At the heart of this site sits a buried-looking acid, a glutamate flanked by histidines and a second glutamate, and a binder that covers it has to answer its negative charge. The target is a cell wall hydrolase/autolysin from Desulfofarcimen acetoxidans, possibly a single domain of it; enzymes of this class cut the peptidoglycan of bacterial walls. All structures and binding effects described here were computed, and none was measured.

Target sequence: MRKNVVLDPGHGGQDPGAIGVNGLQEKKVNWDVANIVKEQLAGYDCVVHIMQPSCTNPNSTSSDELRLPVKYANNIKADFYLSVHENAGGGTGFESHVYTHPSELALKYQDAIHNEVAAYMAKFGFRDRGKRRSNFYVLRETNMPAVLLENLFIDSAANAAALQNPEFLHGLGNAIAYGIVLALGLKKI

Starting design, a minibinder of 87 residues: VIAELRDDFEELLNTVFANSKLSSSEKKRLRRLARRFFRAFASSGGGSSKARKAARRFFRALRKLVKKGKLSKSKAYSIMRYMRRFV

The distinctive acid is the target's Glu26. In the starting model, Arg81 on the binder's fourth helix formed salt bridges with target Glu26 and Glu150 and hydrogen-bonded to target His85 and the backbone of target Glu86. Around it on the same helix, Tyr77 lay against target Pro16 and Ile19, Arg84 paired with target Asp15, and Arg85 reached target Phe136 and Glu150. The first helix approached target Gly89, while the second helix and the glycine loop after it met the target near Asn135.

The first trial combined four substitutions in the binder: Leu12→Tyr, Phe41→Tyr, Tyr77→Ser and Arg84→Gln. Leu12 had rested on target Gly89, Phe41 on target Asn135, and Tyr77 on target Pro16 and Ile19, while Arg84 held its salt bridge to target Asp15 and touched Ser62. The result was a large predicted loss, and the starting design remained the working design. The model gave no trustworthy placement for the new side chains. Ser77 is far smaller than tyrosine and Gln84 carries no charge, so either may have hurt, but the trial cannot separate them.

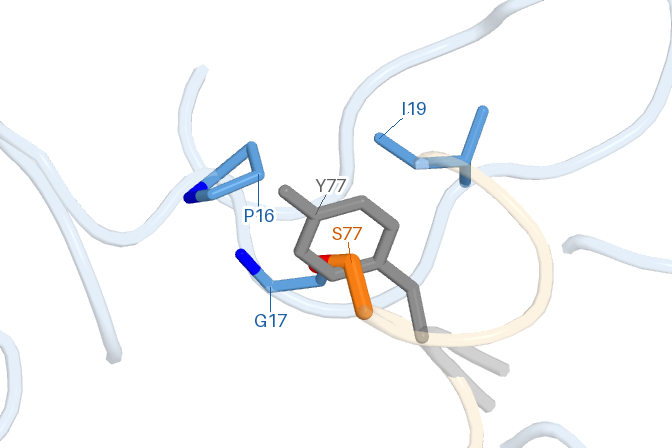
Binder Tyr77→Ser, with the old side chain in gray, the new one in orange and target residues Pro16, Gly17 and Ile19 in blue. Each close-up shows one of several predicted models, with close polar atoms joined by dashes; the discussion ignores those that don't recur across predictions.

Next came a single substitution in the binder's loop, Gly46→Trp. The glycine had made only slight contact with target Arg140. A large predicted loss followed, and the working design stood. No reliable contacts could be read for Trp46; the likely problem was size, a bulky ring system where there had been no side chain at all.

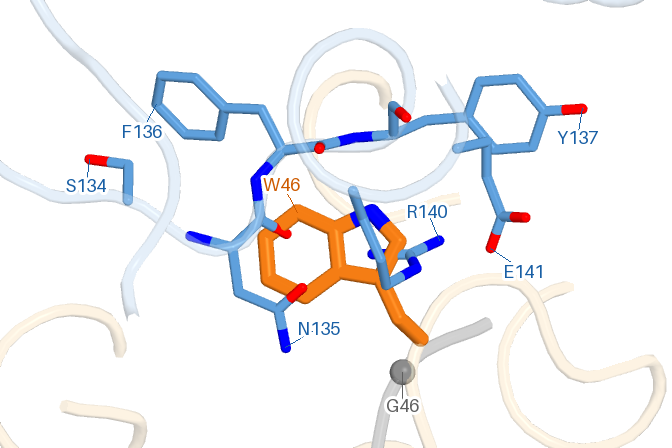
Binder Gly46→Trp laid onto the earlier design's pose, near target Asn135, Phe136, Tyr137 and Arg140.

The third trial turned to the first helix with Thr15→Asn. The binder's threonine had lightly touched target Gly89 and Gly90. This brought a predicted gain, and Asn15 was carried forward into the working design. Its side chain now hydrogen-bonded to the backbone of target Gly89, which suggests that a polar amide suits a glycine stretch that offers little except backbone.

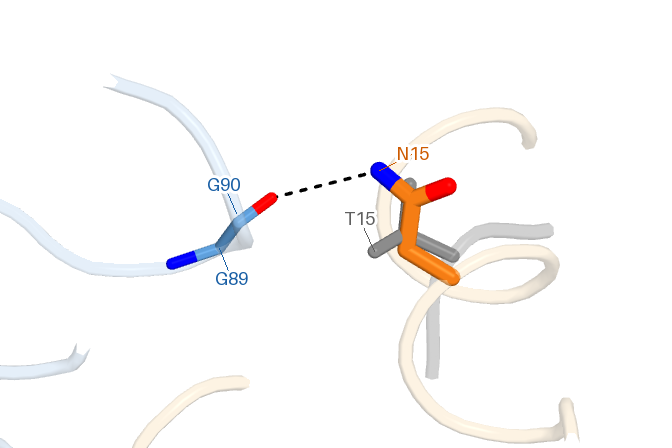
Binder Thr15→Asn beside target Gly89 and Gly90.

Four binder substitutions were then made together: Leu12→Gln, Gly46→Ser, Arg52→Met and Arg84→Tyr. Leu12 had rested on target Gly89, and Gly46 had slightly touched target Asn135 and Arg140. Arg52 sat close to target Arg67, a like charge, and Arg84 kept its salt bridge to target Asp15 and its contact with Ser62. The set took a large predicted loss and was dropped. With no dependable placement to inspect, the cause stays open, though Tyr84 could not have replaced the positive charge facing target Asp15.

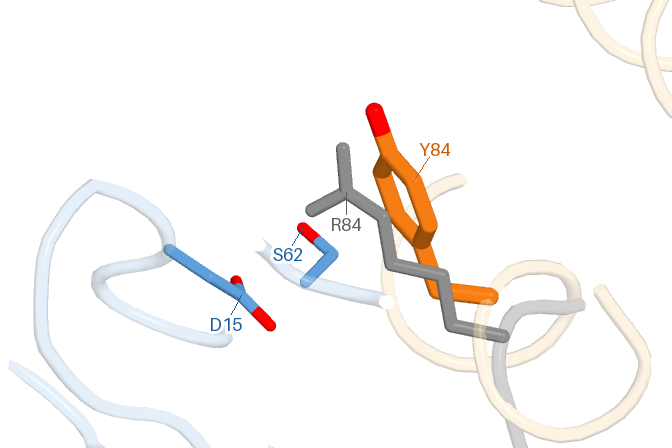
Binder Arg84→Tyr beside target Asp15 and Ser62.

The fifth trial returned to position 15 of the binder with Asn15→Arg, replacing the side chain that hydrogen-bonded to the backbone of target Gly89. The outcome was a predicted loss, so Asn15 stayed. Arg15 kept that hydrogen bond and also lay against target Gly89 and Gly90, while binder Ser74 gained a hydrogen bond to the backbone of target Ile19. These contacts look richer than before and do not explain the loss.

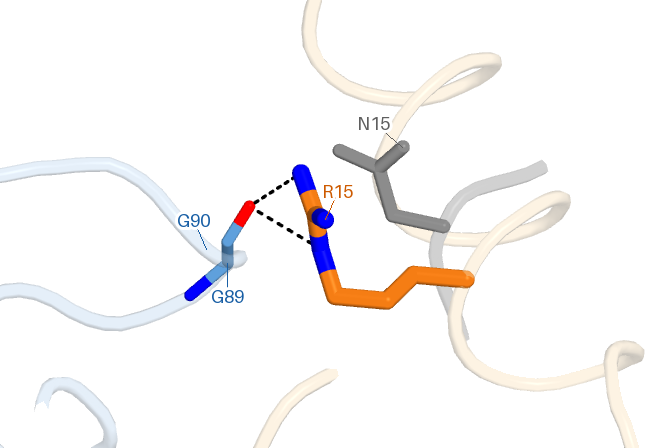
Binder Asn15→Arg beside target Gly89 and Gly90.

The sixth trial changed only the fourth helix: Ser78→Leu, Arg81→Asn, Arg84→Tyr and Phe86→Tyr. Ser78 had brushed target Ala88 and Asp155. Arg81 held target Glu26 and Glu150, along with its hydrogen bonds to His85 and the backbone of Glu86, and lay against Ala18 and Asn87. Arg84 paired with target Asp15, and Phe86 rested on target Phe136 while its backbone hydrogen-bonded to Arg140. Together the four cost a large predicted loss, leaving the working design unchanged. The variant's contacts could not be trusted. Two positive charges facing target acids had gone at once, a plausible reason, though not an isolated one.

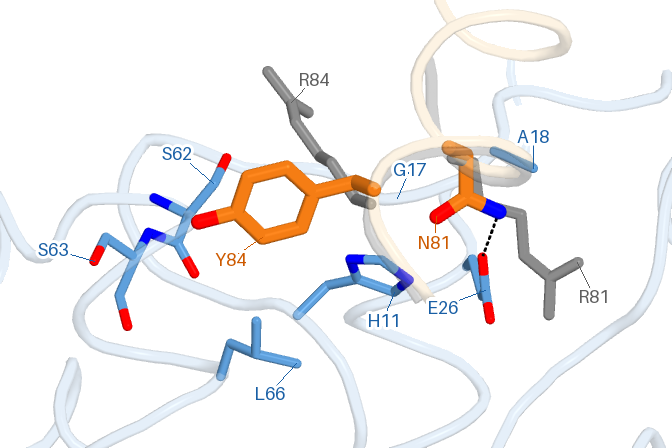
Binder Arg81→Asn and Arg84→Tyr, with target His11, Ala18, Glu26 and Ser62 among the residues drawn.

In the seventh trial the binder substitutions were Gly47→Lys, Tyr77→Leu, Arg81→Gln and Arg85→Lys. Gly47 had slight contact with target Arg140, Tyr77 covered target Pro16 and Ile19, and Arg81 bridged target Glu26 and Glu150. Arg85 lay on target Phe136, bridged Glu150 and paired backbone to backbone with Tyr137. Again the computation returned a large predicted loss, and nothing was kept. No contacts could be assigned with any confidence. Gln81 is neutral, so losing the charge opposite the two glutamates may have contributed.

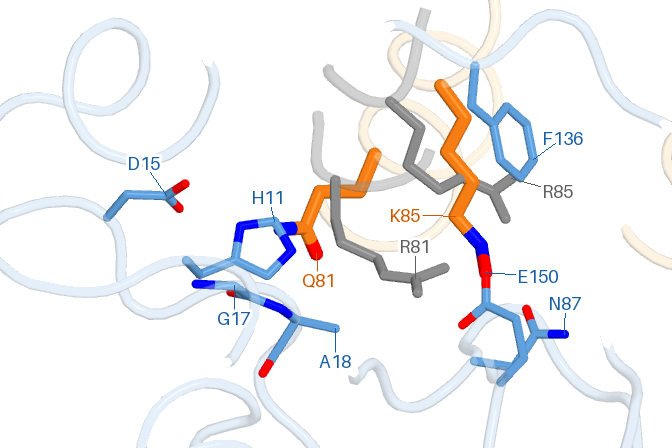
Binder Arg81→Gln and Arg85→Lys, with target Asp15, Ala18, Phe136 and Glu150 among the residues drawn.

A single substitution followed, Arg84→Lys, at the binder residue that bridged target Asp15 and touched Ser62. Even this conservative change produced a large predicted loss, and Arg84 was retained. The new lysine had no reliable placement. Since the charge was preserved, charge alone was apparently not enough here; arginine's larger head group may matter.

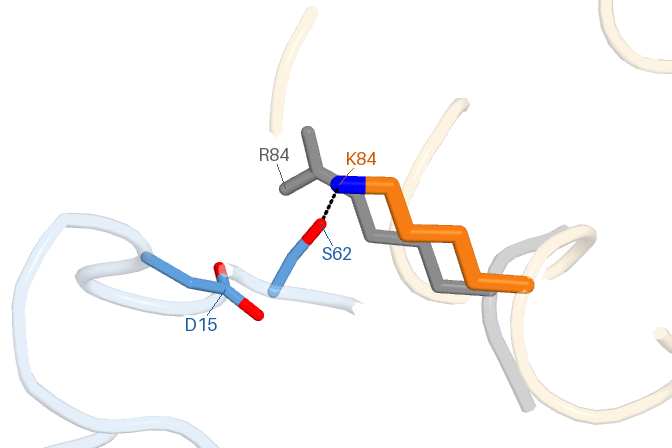
Binder Arg84→Lys beside target Asp15 and Ser62.

The ninth trial joined Ile2→Leu, Leu12→Met, Tyr77→Leu and Arg85→Leu in the binder. Ile2 had no steady contact with the target, Leu12 rested on target Gly89, and Tyr77 covered target Pro16 and Ile19. Arg85 touched target Phe136, bridged Glu150 and paired through its backbone with Tyr137. The group met a large predicted loss and was set aside. Its interface could not be resolved, and nothing in the trial singles out one substitution. Losing the aromatic ring at position 77 is one possible cause.

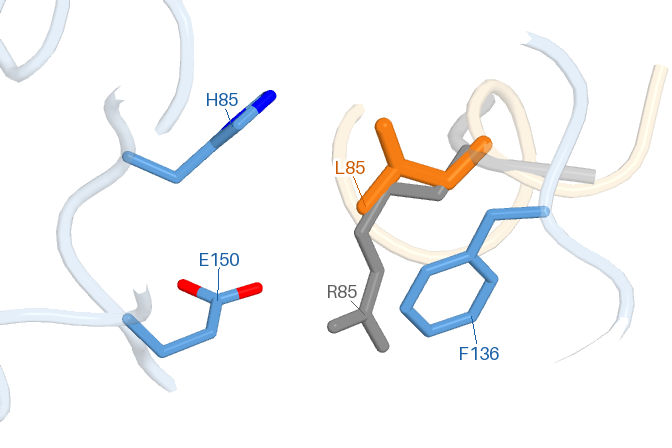
Binder Arg85→Leu laid onto the earlier design's pose, beside target His85, Phe136 and Glu150.

Trial ten combined Gly47→Val, Ser74→Lys, Arg84→Leu and Arg85→Met. In the binder, Gly47 had lightly touched target Arg140 and Ser74 had lain against target Ile19. Arg84 and Arg85 held their salt bridges to target Asp15 and Glu150 respectively. A large predicted loss was the result, with the working design left as it was. The contacts of the variant were too uncertain to read. Leu84 has no charge to offer target Asp15, which may be part of the answer.

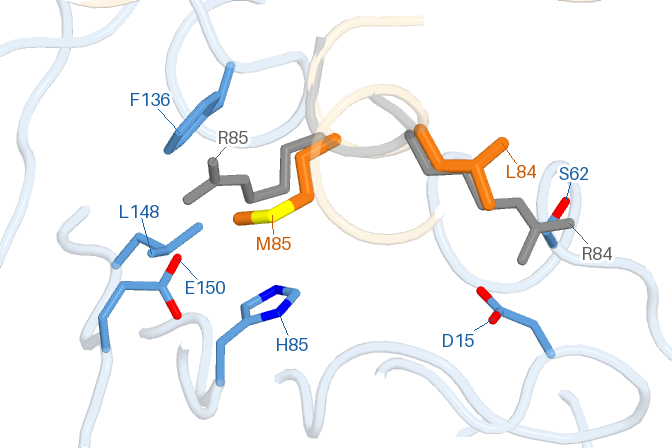
Binder Arg85→Met and Arg84→Leu, with target Asp15, Ser62, Phe136 and Glu150 among the residues drawn.

The loop was tested again with Gly45→Trp, at a binder residue whose backbone hydrogen-bonded to target Asn135. The prediction was a large loss, and the glycine stayed. Trp45 found no dependable position, and as at Gly46, the likeliest fault is bulk.

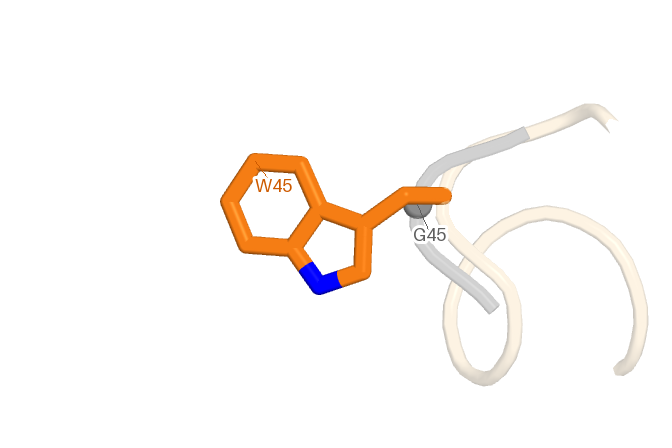
Binder Gly45→Trp laid onto the earlier design's pose, with no target residue close enough to be drawn.

Trial twelve made one substitution, Arg85→Lys. The binder's arginine had touched target Phe136, bridged Glu150 and paired backbone to backbone with Tyr137. A predicted gain resulted, and Lys85 entered the working design. It kept all three interactions and added contact with target His85. Elsewhere in the binder, Phe41 reached target Arg140 and Ser74 hydrogen-bonded to the backbone of target Ile19, while Leu12 lost its contact with Gly89. Lysine probably suited the spot because it kept the positive charge near target Glu150.

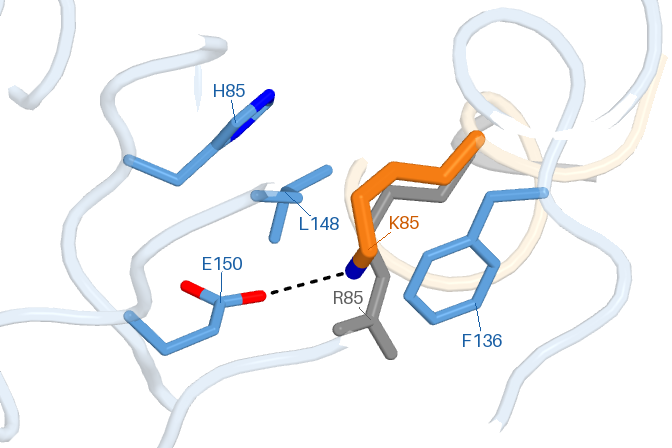
Binder Arg85→Lys beside target His85, Phe136, Leu148 and Glu150.

Glu4→Asp followed on the first helix, where the binder's glutamate had only slight contact with target Arg133. The prediction showed no real change, and Glu4 was kept. Asp4 had no steady contact, while Leu12 regained its place against target Gly89. The shorter acid probably gave up little because there had been little to lose.

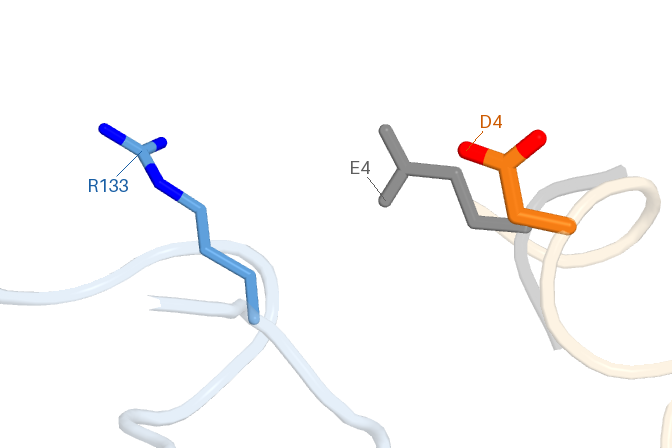
Binder Glu4→Asp beside target Arg133.

The fourteenth trial brought together Leu5→Asp, Arg81→Lys, Tyr82→His and Lys85→Leu. Leu5 had lightly touched target Asn135, and Tyr82 had no steady contact. Arg81 bridged target Glu26 and Glu150, hydrogen-bonded to His85 and the backbone of Glu86, and lay against Gly17 and Ala18. Lys85 touched target His85 and Phe136 and bridged Glu150. The combination earned a predicted gain, and all four were carried forward. Asp5 now hydrogen-bonded to the backbone of target Asn135, and His82 to target Asn87 and the backbone of Ala88. Lys81 kept its predecessor's polar contacts and also lay against target His11 and Glu26. Leu85 gave up the salt bridge but kept its contacts with His85 and Phe136 and its backbone pairing with Tyr137. The new polar contacts may have outweighed that lost bridge, but the credit belongs to the group.

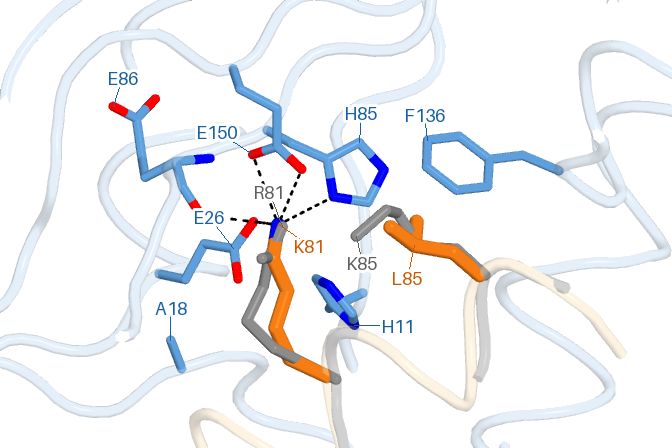
Binder Arg81→Lys and Lys85→Leu, with target His11, Glu26, His85, Phe136 and Glu150 among the residues drawn.

On that design, four more binder substitutions were tried at once: Arg52→Tyr, Ser78→Val, Lys81→Ser and Val87→Asn. Arg52 sat near target Arg67, and Ser78 brushed target Ala18, Ala88, Gly89 and Asp155. Lys81 held target Glu26 and Glu150, and the backbone of Val87 hydrogen-bonded to Arg67. This ended in a large predicted loss, and the working design stood. No placement was firm enough to interpret. Ser81 is short and uncharged, so it probably could not answer the two glutamates, though three other changes came with it.

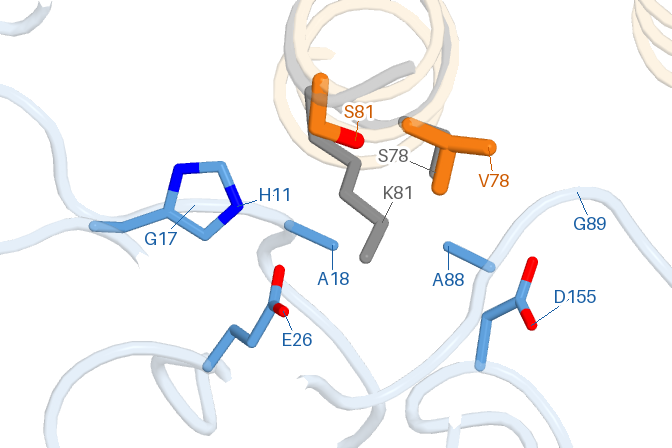
Binder Lys81→Ser and Ser78→Val laid onto the earlier design's pose, with target His11, Glu26, Ala88 and Asp155 among the residues drawn.

The sixteenth trial was Val16→Asp, on the binder's first helix, where valine had made slight contact with target Gly89. It gave a predicted loss and was not kept. Asp16 touched the same glycine just as lightly, so the contacts do not explain the drop.

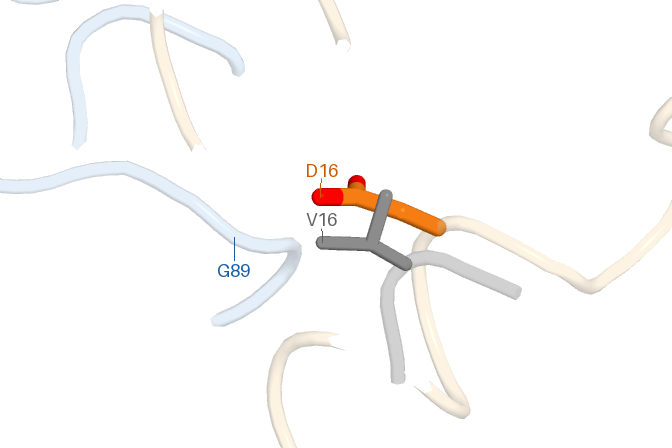
Binder Val16→Asp beside target Gly89.

The best design was therefore the one reached in the fourteenth trial. It differs from the start by Leu5→Asp, Thr15→Asn, Arg81→Lys, Tyr82→His and Arg85→Leu, and overall it showed a large predicted gain.

Final design: VIAEDRDDFEELLNNVFANSKLSSSEKKRLRRLARRFFRAFASSGGGSSKARKAARRFFRALRKLVKKGKLSKSKAYSIMKHMRLFV

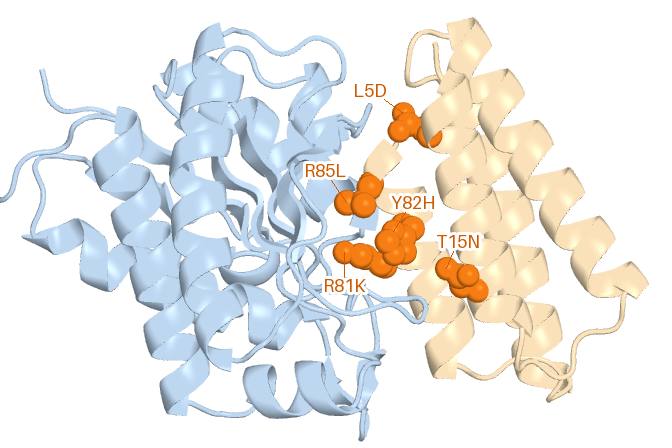
The whole final complex, with the target in pale blue, the binder in pale orange and the side chains that differ from the start as orange spheres.

What the predictions favor is a fourth helix that answers the target's acids and covers its small greasy patch. Position 81 wants a long, positively charged side chain for target Glu26 and Glu150: arginine and lysine both served, while asparagine, glutamine and serine appeared only in groups that lost. Position 84 favors arginine opposite target Asp15. Lysine failed there alone, and glutamine, tyrosine and leucine failed in company. Tyrosine at 77, against target Pro16 and Ile19, is worth keeping, although its serine and leucine replacements were never tested alone. Position 85 is more forgiving: lysine gained by itself, and leucine belonged to a group that gained, so contact with target His85 and Phe136 may be enough there once position 81 holds the glutamates.

Elsewhere, small polar side chains that reach the target's backbone look useful. Asn15 gained alone, although its hydrogen bond to target Gly89 is not among the steady contacts of the final model, and Asp5 and His82 arrived within a successful group. Arginine at 15 and aspartate at 16 are best avoided. The loop glycines at 45 and 46 should not be replaced by tryptophan, and smaller replacements there remain unproven. Arg52, close to target Arg67, looks like a place to improve, but its only replacements, methionine and tyrosine, came in losing groups, so it deserves a trial of its own.